# Side-chain swaps in an antibody Fv against an ACT domain-containing protein

The target, an ACT domain-containing protein from Actinomycetes: MSLGVAEPDLDVPDCDGPDGDVPERAGRTVTVFTARVVETRGLLARIAVQLNPYDVRELALSLEDNQLQVTVEGNGFDANRVAARLDKIVGVLDVTYS

The starting Fv, numbered sequentially along each chain: VH: QVQLKQSDAELVKPGASVKISCKASGYENTFQTIHWVKQKPEQGLDWIGYIKMMSGIAKYNEKFKDKVTLTADKSSSTASMHLNSLTSEDSAVYFCKRSFFKFDYWGQGTTLTVSS VL: DILMTQSHKFMSTSVGDRVSITCKASQDIRKNLAWYQQKPGRSPKVLIYSASSRYTGVPDRFTGSGSGTDFTLTISNVQSEDLTDYFCQQGYGEHETFGVGTKLELK

Predicted structure:
């Protein structure tokens, strides 16, 4: 067993982040959904129920700004289907995604 | 470029029905909600209701519930407002609109004149 | 429904003046208020959204303020093209409601 474990210093990997990051490889899709919302009873809970099947990376809901933003990450999910689920929620209007 | 184009002005007799249309263009990856607004001369604006274009779900101002029916044809991206049993009180300019945060789009307006 | 009241139907001013148009909501609507300008025969144009955010391309002389129930549109250095109709609109709930408008006229 070499104590020099290969050169930790030589690896000027800097803070550049790790070589060979697998997570950024093909197969993973990240989509950001943006919607106009209005205050209605149970809005946050109803949004959460519709998003339950998906890997939600970030969710931001602001009633002051009438905005919902949801970041979903996953393999091969249908973004149009996610948008349709959000669009049907009472209090969610004008869904778009990118 | 987002645009809302409304159907032409209508002159109709009392008791008739009319359809006013609003075609949306320039949208991509968007589930639109189209609002309808009534404006009579020298009076304020009355919100009629909205329709969600893809689902057809509509909500109405109670004032217009028995007068107006909203429909959506997603294949042509066209929202329509049907007004029944017309009277002179229905004479107005009707707008469709869509507002999305810092984006505000209005149709050009459709003038409806109900006259005997 | 949430009632939006503009207390003055007409206001007189002169070019170069400063004028403030008010709008009151019948309940707390937070900052969910827009100000519109409408010229005769045209569709309304938004000036201010979210009570104080200026829409793209709107001149700096238009300023929105307020929250809750009391809102103000201030026009500084009034120009001749500003002598037209202004109304507020709440977007707090699913039902939108509008003020009846204030017509700004030459004194």
């Amino acid at each position: 067993m070499s104590l020099g474990v290969a050169e930790p210093d030589l690896d000027v990997p800097d803070c550049d982040g790790p070589d060979g990051d697998v997570p950024e490889r093909a197969g993973r899709t990240v989509t950001v959904f943006t919607a106009r919302v209005v205050e209605t009873r149970g809005l946050l809970a109803r949004i959460a129920v519709q998003l339950n099947p998906y890997d939600v990376r970030e969710l931001a809901l602001s009633l002051e700004d009438n905005q919902l933003q949801v970041t979903v990450e996953g393999n091969g999910f249908d973004a149009n289907r996610v948008a349709a689920r959000l669009d049907k929620i009472v209090g969610v209007l004008d869904v778009t995604y990118s | 470029q987002v645009q809302l184009k409304q159907s032409d002005a209508e002159l109709v007799k009392p008791g008739a029905s009319v359809k006013i249309s609003c075609k949306a263009s320039g949208y991509e990856n968007t589930f639109q909600t189209i609002h309808w607004v009534k404006q009579k001369p020298e009076q304020g604006l009355d919100w009629i209701g909205y329709i969600k274009m893809m689902s057809g779900i509509a909500k109405y101002n109670e004032k217009f519930k028995d007068k107006v029916t909203l429909t959506a044809d997603k294949s042509s991206s066209t929202a329509s407002m049907h007004l029944n049993s017309l009277t002179s009180e229905d004479s107005a300019v009707y707008f469709c609109k869509r507002s999305f945060f810092k984006f505000d789009y209005w149709g050009q307006g459709t003038t409806l004149t109900v006259s005997s | 429904d949430i009632l939006m009241t503009q207390s003055h139907k007409f206001m007189s001013t002169s070019v170069g003046d400063r004028v403030s148009i008010t709008c009151k909501a019948s309940q707390d609507i937070r900052k969910n208020l827009a100000w519109y300008q409408q010229k005769p025969g045209r569709s309304p144009k938004v000036l201010i959204y979210s009570a104080s955010s200026r829409y793209t391309g709107v001149p700096d002389r238009f300023t929105g303020s307020g929250s809750g129930t009391d809102f103000t549109l201030t026009i500084s250095n009034v120009q001749s093209e500003d002598l037209t109709d202004y109304f507020c609109q709440q977007g707090y709930g699913e039902h939108e409601t509008f003020g009846v408008g204030t017509k700004l006229e030459l004194k």

All structures and binding effects here were predicted rather than measured, and could be mistaken.

## Candidate 1

Isoleucine went in place of VH Thr33, which lay against target Leu93, and valine in place of VH Arg98, which formed a salt bridge with target Asp94. The pair was predicted to be a wash. Ile33 kept its backbone hydrogen bond to Asp94 and added packing there, while Val98 hardly reached it. The salt bridge seemed dispensable.

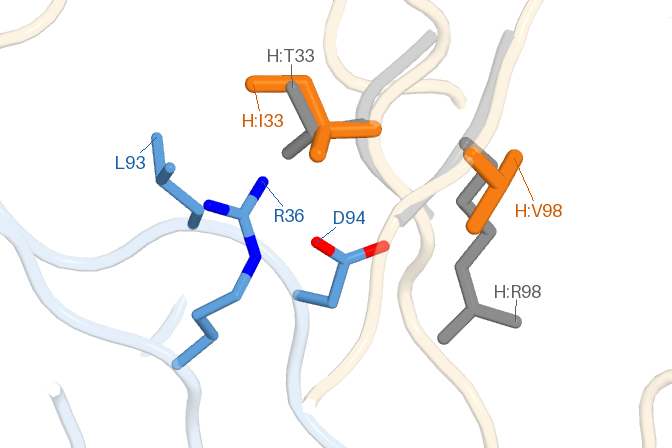
VH Thr33Ile and Arg98Val near target Arg36, Leu93 and Asp94, with old side chains gray, new ones orange and target residues blue. Dashes in these pictures mark polar contacts in a single prediction; the description keeps to bonds found in a majority of the models.

## Candidate 2

Proline replaced VL Arg30, the salt-bridge partner of target Glu39, and tyrosine replaced VL Glu94, which rested on target Val38 and Thr40. With these swaps, predicted binding went down. Tyr94 reached farther, to target Val90 and Gly91, but Pro30 lost the bridge and may have constrained its loop.

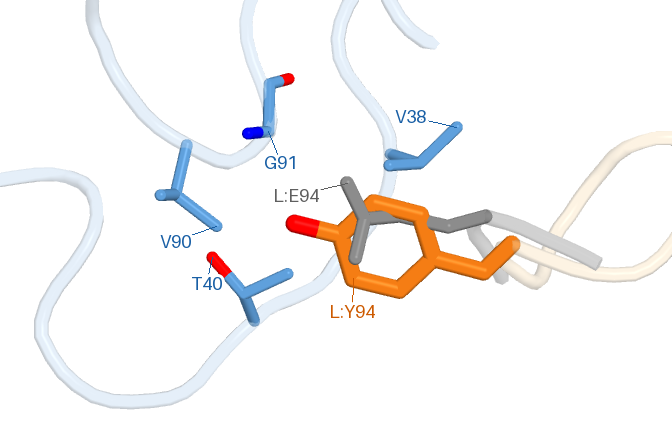
VL Glu94Tyr with target Val38, Thr40, Val90 and Gly91.

## Candidate 3

Serine stood in for VH Thr33, beside target Leu93, and leucine for VH Phe100, which covered target Thr34, Ala35, Arg36, Asp94 and Thr96. So changed, the Fv was expected to bind worse. Ser33 hydrogen-bonded to the Leu93 backbone, but Leu100 touched only Arg36 and Asp94, perhaps fitting these strands less well than a flat ring.

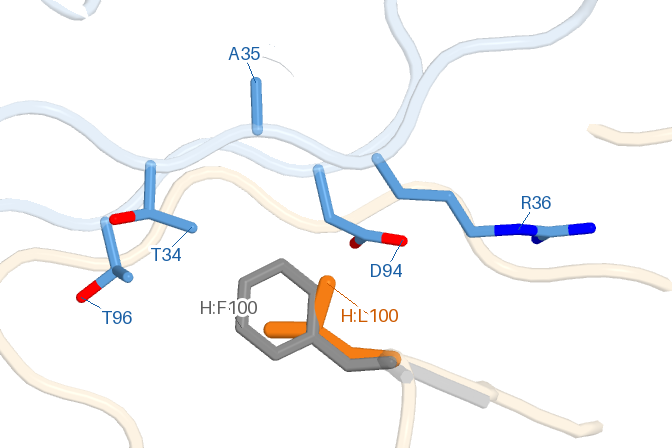
VH Phe100Leu with target Thr34, Ala35, Arg36, Asp94 and Thr96.

## Candidate 4

Tyrosines went in place of VH Phe31, nestled against target Asn80, Ala83, Ala84, Asp87 and Val95, and VH Phe101, which contacted target Thr34, Ala35, Arg36 and Gln67. This was a predicted setback. Tyr31 kept its contacts and added a hydrogen bond to the Asn80 backbone. Tyr101 merely grazed Gln67, suggesting that its hydroxyl was poorly accommodated.

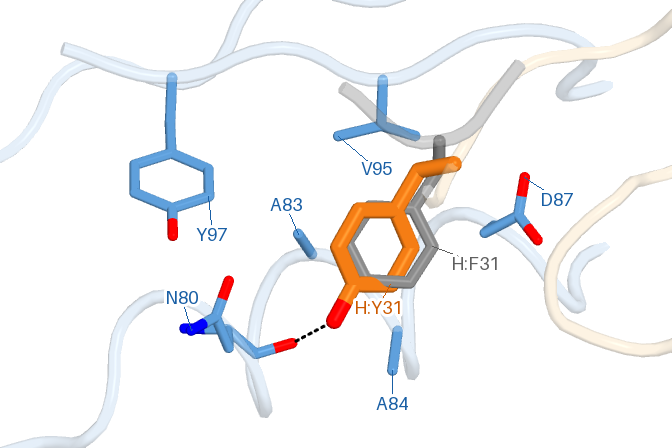
VH Phe31Tyr with target Asn80, Ala83, Ala84, Asp87, Val95 and Tyr97.

## Candidate 5

Asparagine replaced VH Lys102, which had no lasting target contact, and serine replaced VL Gly91, which skimmed target Arg36, Val38 and Asn66. Computed binding went up, and this became the parent sequence. Ser91 hydrogen-bonded to Asn66 through both backbone and side chain, and VL Asn32 gained a bond to the target Glu64 backbone. That polar network plausibly helped, although Asn102, still out of contact, could have acted indirectly.

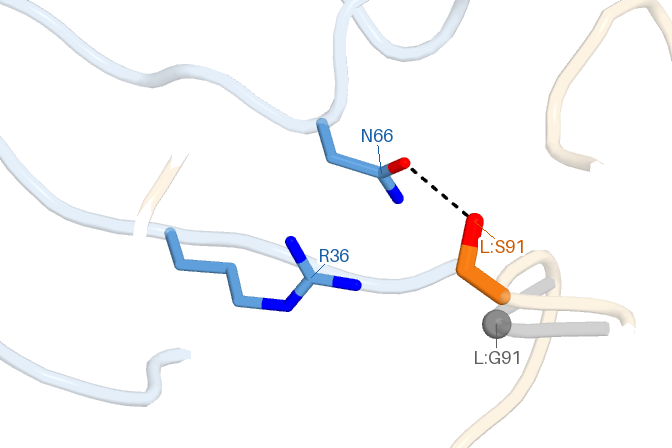
VL Gly91Ser with target Arg36 and Asn66.

## Candidate 6

Glutamine went in place of VL Asn32, which hydrogen-bonded to target Leu63, Glu64 and Asn66, and arginine in place of VL Tyr92, which packed against target Glu39. The Fv was predicted to bind no differently. Arg92 made a salt bridge with Glu39, but Gln32 and the VL Ser91 backbone lost their hydrogen bonds to Asn66, so gains and losses may have cancelled.

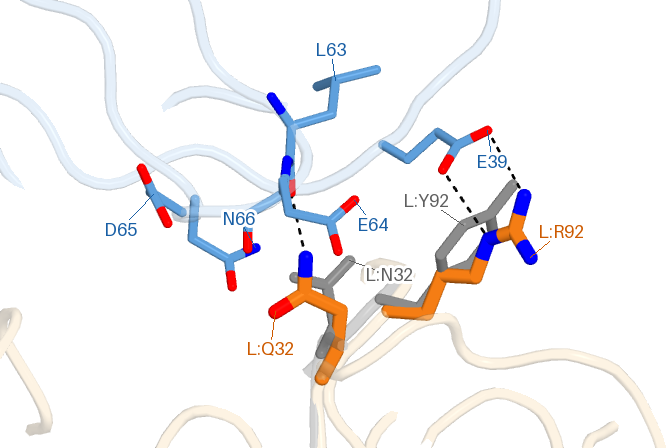
VL Asn32Gln and Tyr92Arg with target Glu39, Leu63, Glu64, Asp65 and Asn66.

## Candidate 7

Serine replaced VH Thr30, hydrogen-bonded to target Thr96, and asparagine replaced VL Arg30, which paired with target Glu39 and leaned on Leu63 and Glu64. The modelled result was a wash. Both shorter side chains only brushed the target, so neither original contact appeared essential.

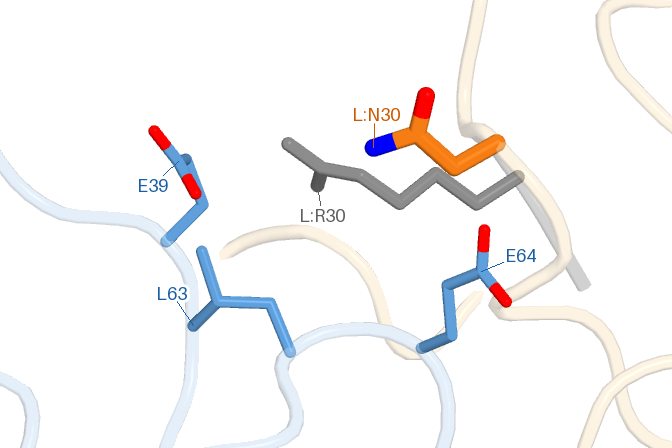
VL Arg30Asn with target Glu39, Leu63 and Glu64.

## Candidate 8

Glutamate took the place of VH Phe100, on the target's strands, and isoleucine that of VL Tyr92, whose backbone bonded to that of target Glu39. Predicted binding fell sharply. Both new residues nearly lost contact, and VH Asn29 lost its hydrogen bonds to target Thr96 and Tyr97. Glu100 may have been repelled by target Asp94, and branched Ile92 may have disturbed the backbone pairing.

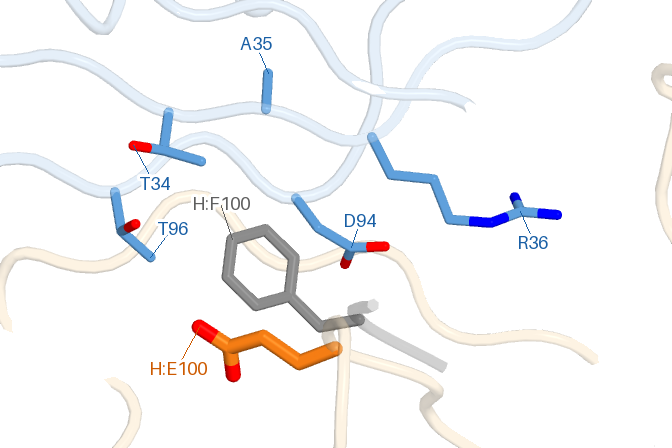
VH Phe100Glu with target Thr34, Ala35, Arg36, Asp94 and Thr96.

## Candidate 9

Phenylalanine went in place of VH Tyr27, which made no steady contact, and tyrosine in place of VH Arg98, the partner of target Asp94. The Fv was expected to bind much as before. Tyr98 packed against Asp94, and VH His35 gained a hydrogen bond to target Arg36. Again, position 98 seemed not to need a positive charge.

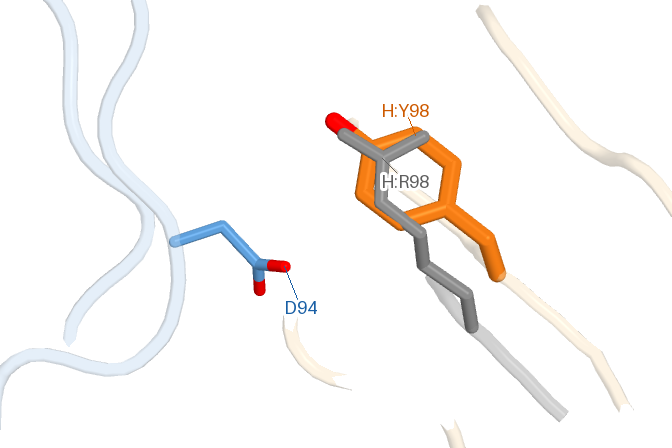
VH Arg98Tyr with target Asp94.

## Candidate 10

Isoleucine replaced VH Phe100, which spanned target Thr34, Ala35, Asp94 and Thr96, and asparagine replaced VL Tyr92, beside target Glu39. The prediction was a setback. Ile100 found no stable contact, while Asn92 kept the backbone bond to Glu39 but no longer packed against it. Either loss could have been responsible.

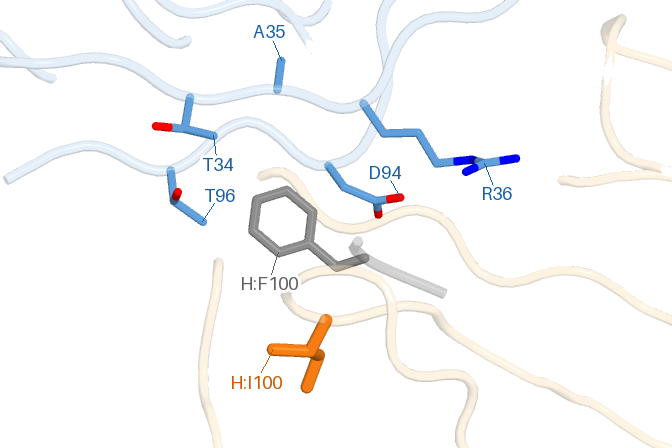
VH Phe100Ile with target Thr34, Ala35, Arg36, Asp94 and Thr96.

## Candidate 11

Glycine stood in for VH Tyr27, clear of the target, and histidine for VL Ser50, which grazed target Glu64 and Asp65. Predicted binding stayed put. Gly27 made no steady contact either. His50 hydrogen-bonded to the Glu64 backbone, but VL Asn32 lost its bonds to target Leu63 and Glu64, apparently an even trade.

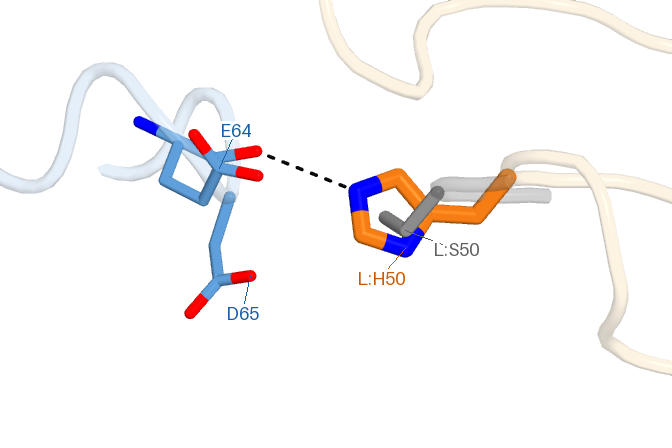
VL Ser50His with target Glu64 and Asp65.

## Candidate 12

Serine went in place of VH Thr33, which touched target Leu93 and Asp94, and arginine in place of VL Tyr92, against target Glu39. The Fv was modelled to bind about as well as the parent sequence. Ser33 added hydrogen bonding to the Leu93 backbone, and Arg92 again bridged to Glu39. Serine's apparent harmlessness here pointed to Leu100 as the likelier problem in candidate 3.

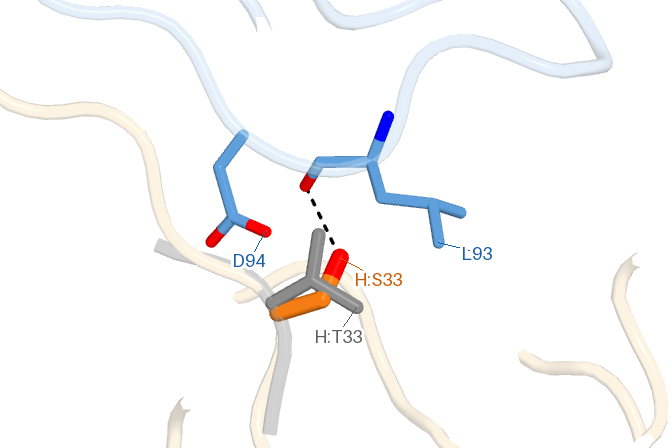
VH Thr33Ser with target Leu93 and Asp94.

## Candidate 13

Aspartate replaced VH Ser99, lightly touching target Arg36 and Asp94, and isoleucine replaced VL Arg30, which met target Glu39, Leu63 and Glu64. This was a large predicted setback. The Fv could not be placed reliably on the target, leaving no contacts to interpret. A carboxylate close to Asp94 and a hydrophobic residue among glutamates were both possible causes.

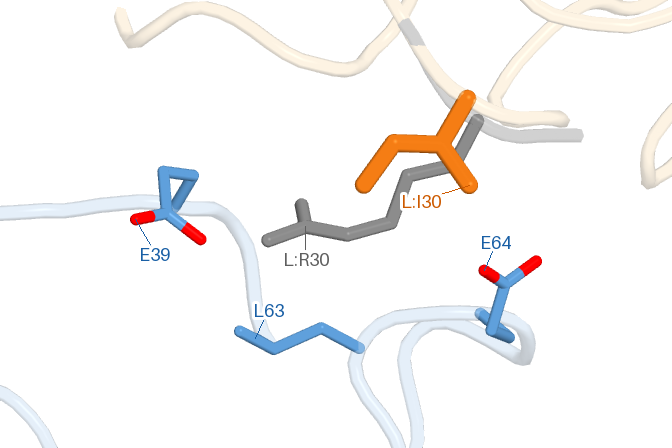
VL Arg30Ile, laid onto the parent's pose, with target Glu39, Leu63 and Glu64.

## Candidate 14

Histidine went in place of VH Asn29, which hydrogen-bonded to target Thr96 and Tyr97, and asparagine in place of VL Lys31, just touching target Glu64. Computed binding went down. His29 kept the backbone bonds but lost the side-chain bond to Tyr97, and Asn31 packed against Glu64. Removing a positive charge near that glutamate may have mattered, though the contacts gave no clear explanation.

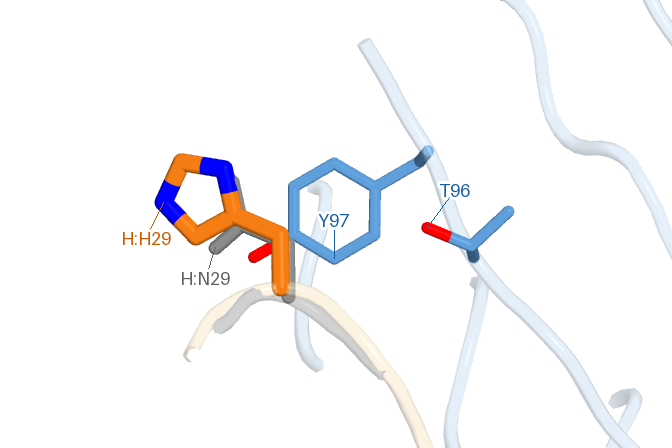
VH Asn29His with target Thr96 and Tyr97.

## Candidate 15

Glutamine replaced VL Arg30, paired with target Glu39, and tyrosine replaced VL Ser91, hydrogen-bonded to target Asn66. The Fv was expected to bind worse. Gln30 lost the salt bridge, and Tyr91 lay against target Arg36 and Asn66 without serine's hydrogen bonds. Since Asn30 had been tolerated without that bridge, the bulky tyrosine was the stronger suspect.

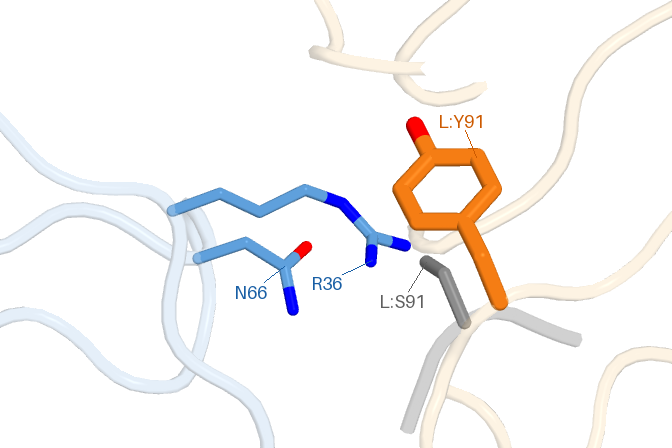
VL Ser91Tyr with target Arg36 and Asn66.

## Candidate 16

Valine went in place of VH Tyr27, away from the target, and serine in place of VH Lys52, which hydrogen-bonded to the backbone of target Asp87, Ile89 and Val92. The predicted setback was severe. Ser52 scarcely reached Asp87, the pose shifted, and VH Phe31 lost target Asn80. Position 27 had tolerated both phenylalanine and glycine, so the likely cause was losing the lysine's amine among those carbonyls at the end of the helix.

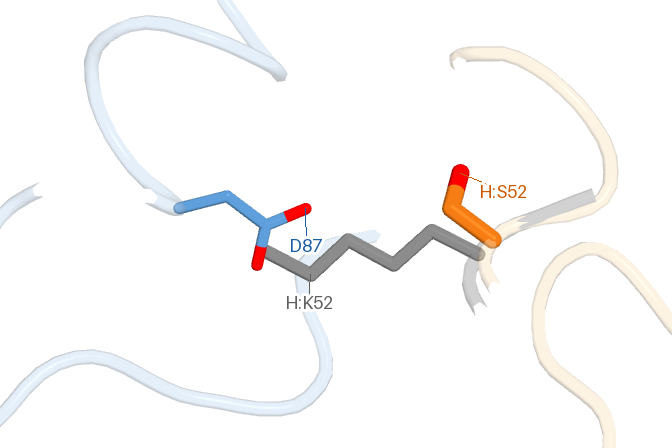
VH Lys52Ser with target Asp87, the parent laid onto the new pose.

## Candidate 17

Aspartate replaced VH Arg98, salt-bridged to target Asp94, and glycine replaced VH Phe100, which covered the strands from target Thr34 to Thr96. Predicted binding went up, and both swaps were kept. Neither new residue made much contact, but VH Ser99 between them now packed against target Leu93 and bonded through its backbone to target Arg36 and Asp94. Glycine's flexibility and the loss of bulk perhaps let the loop settle closer, although neither swap was tried alone.

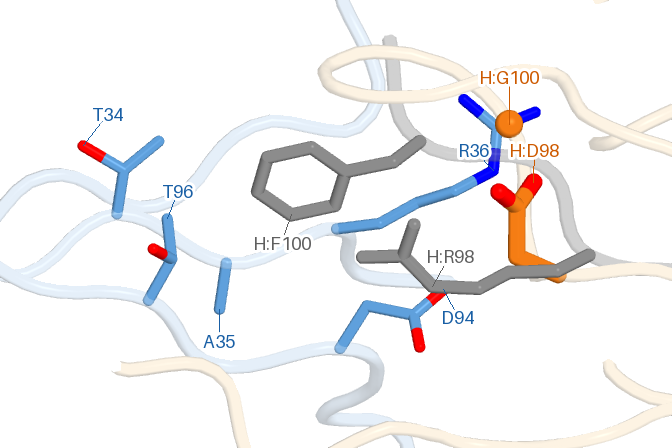
VH Phe100Gly and Arg98Asp with target Thr34, Ala35, Arg36, Asp94 and Thr96.

## What the predictions favored

Candidate 17 was the best overall, carrying VH Asp98, Gly100 and Asn102 with VL Ser91. Its interface was modelled with confidence, and it was predicted to bind far better than the starting Fv.

Its sequence: VH: QVQLKQSDAELVKPGASVKISCKASGYENTFQTIHWVKQKPEQGLDWIGYIKMMSGIAKYNEKFKDKVTLTADKSSSTASMHLNSLTSEDSAVYFCKDSGFNFDYWGQGTTLTVSS VL: DILMTQSHKFMSTSVGDRVSITCKASQDIRKNLAWYQQKPGRSPKVLIYSASSRYTGVPDRFTGSGSGTDFTLTISNVQSEDLTDYFCQQSYGEHETFGVGTKLELK

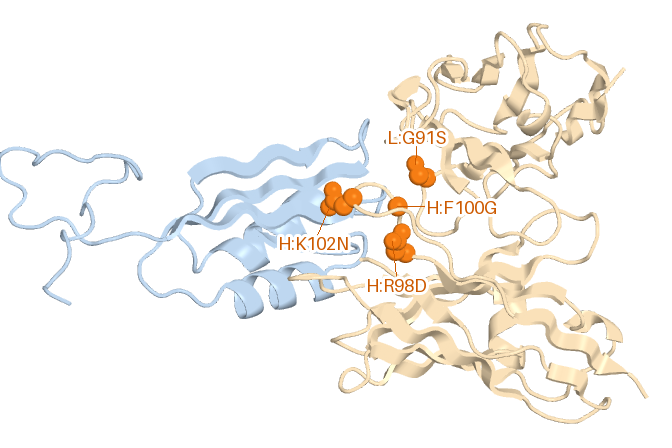
The final complex, with the target pale blue, the Fv pale orange and the changed side chains as orange spheres.

Every candidate combined swaps, so preferences at single positions remained inferences. The predictions favored hydrogen bonding along target Leu93 to Tyr97, supplied by VH Asn29, Phe31, Thr33 and Ser99, largely through their backbones. They also favored a ring at VH 31 against the helix, a long amine-bearing lysine at VH 52, and phenylalanine at VH 101 beside target Arg36 and Gln67. At VH 100, phenylalanine served, but glycine together with Asp98 fared better.

On the VL side, the models preferred small polar residues at 32 and 91, facing target Asn66, and tyrosine or arginine at 92, against target Glu39. Arginine or asparagine suited VL 30.

The swaps most worth avoiding were serine at VH 52, aspartate at VH 99, leucine, isoleucine or glutamate at VH 100, and tyrosine at VH 101 or VL 91. Proline or isoleucine at VL 30, and isoleucine or asparagine at VL 92, were also suspect. Overall, the predictions rewarded a close, hydrogen-bonded fit more than added bulk or salt bridges.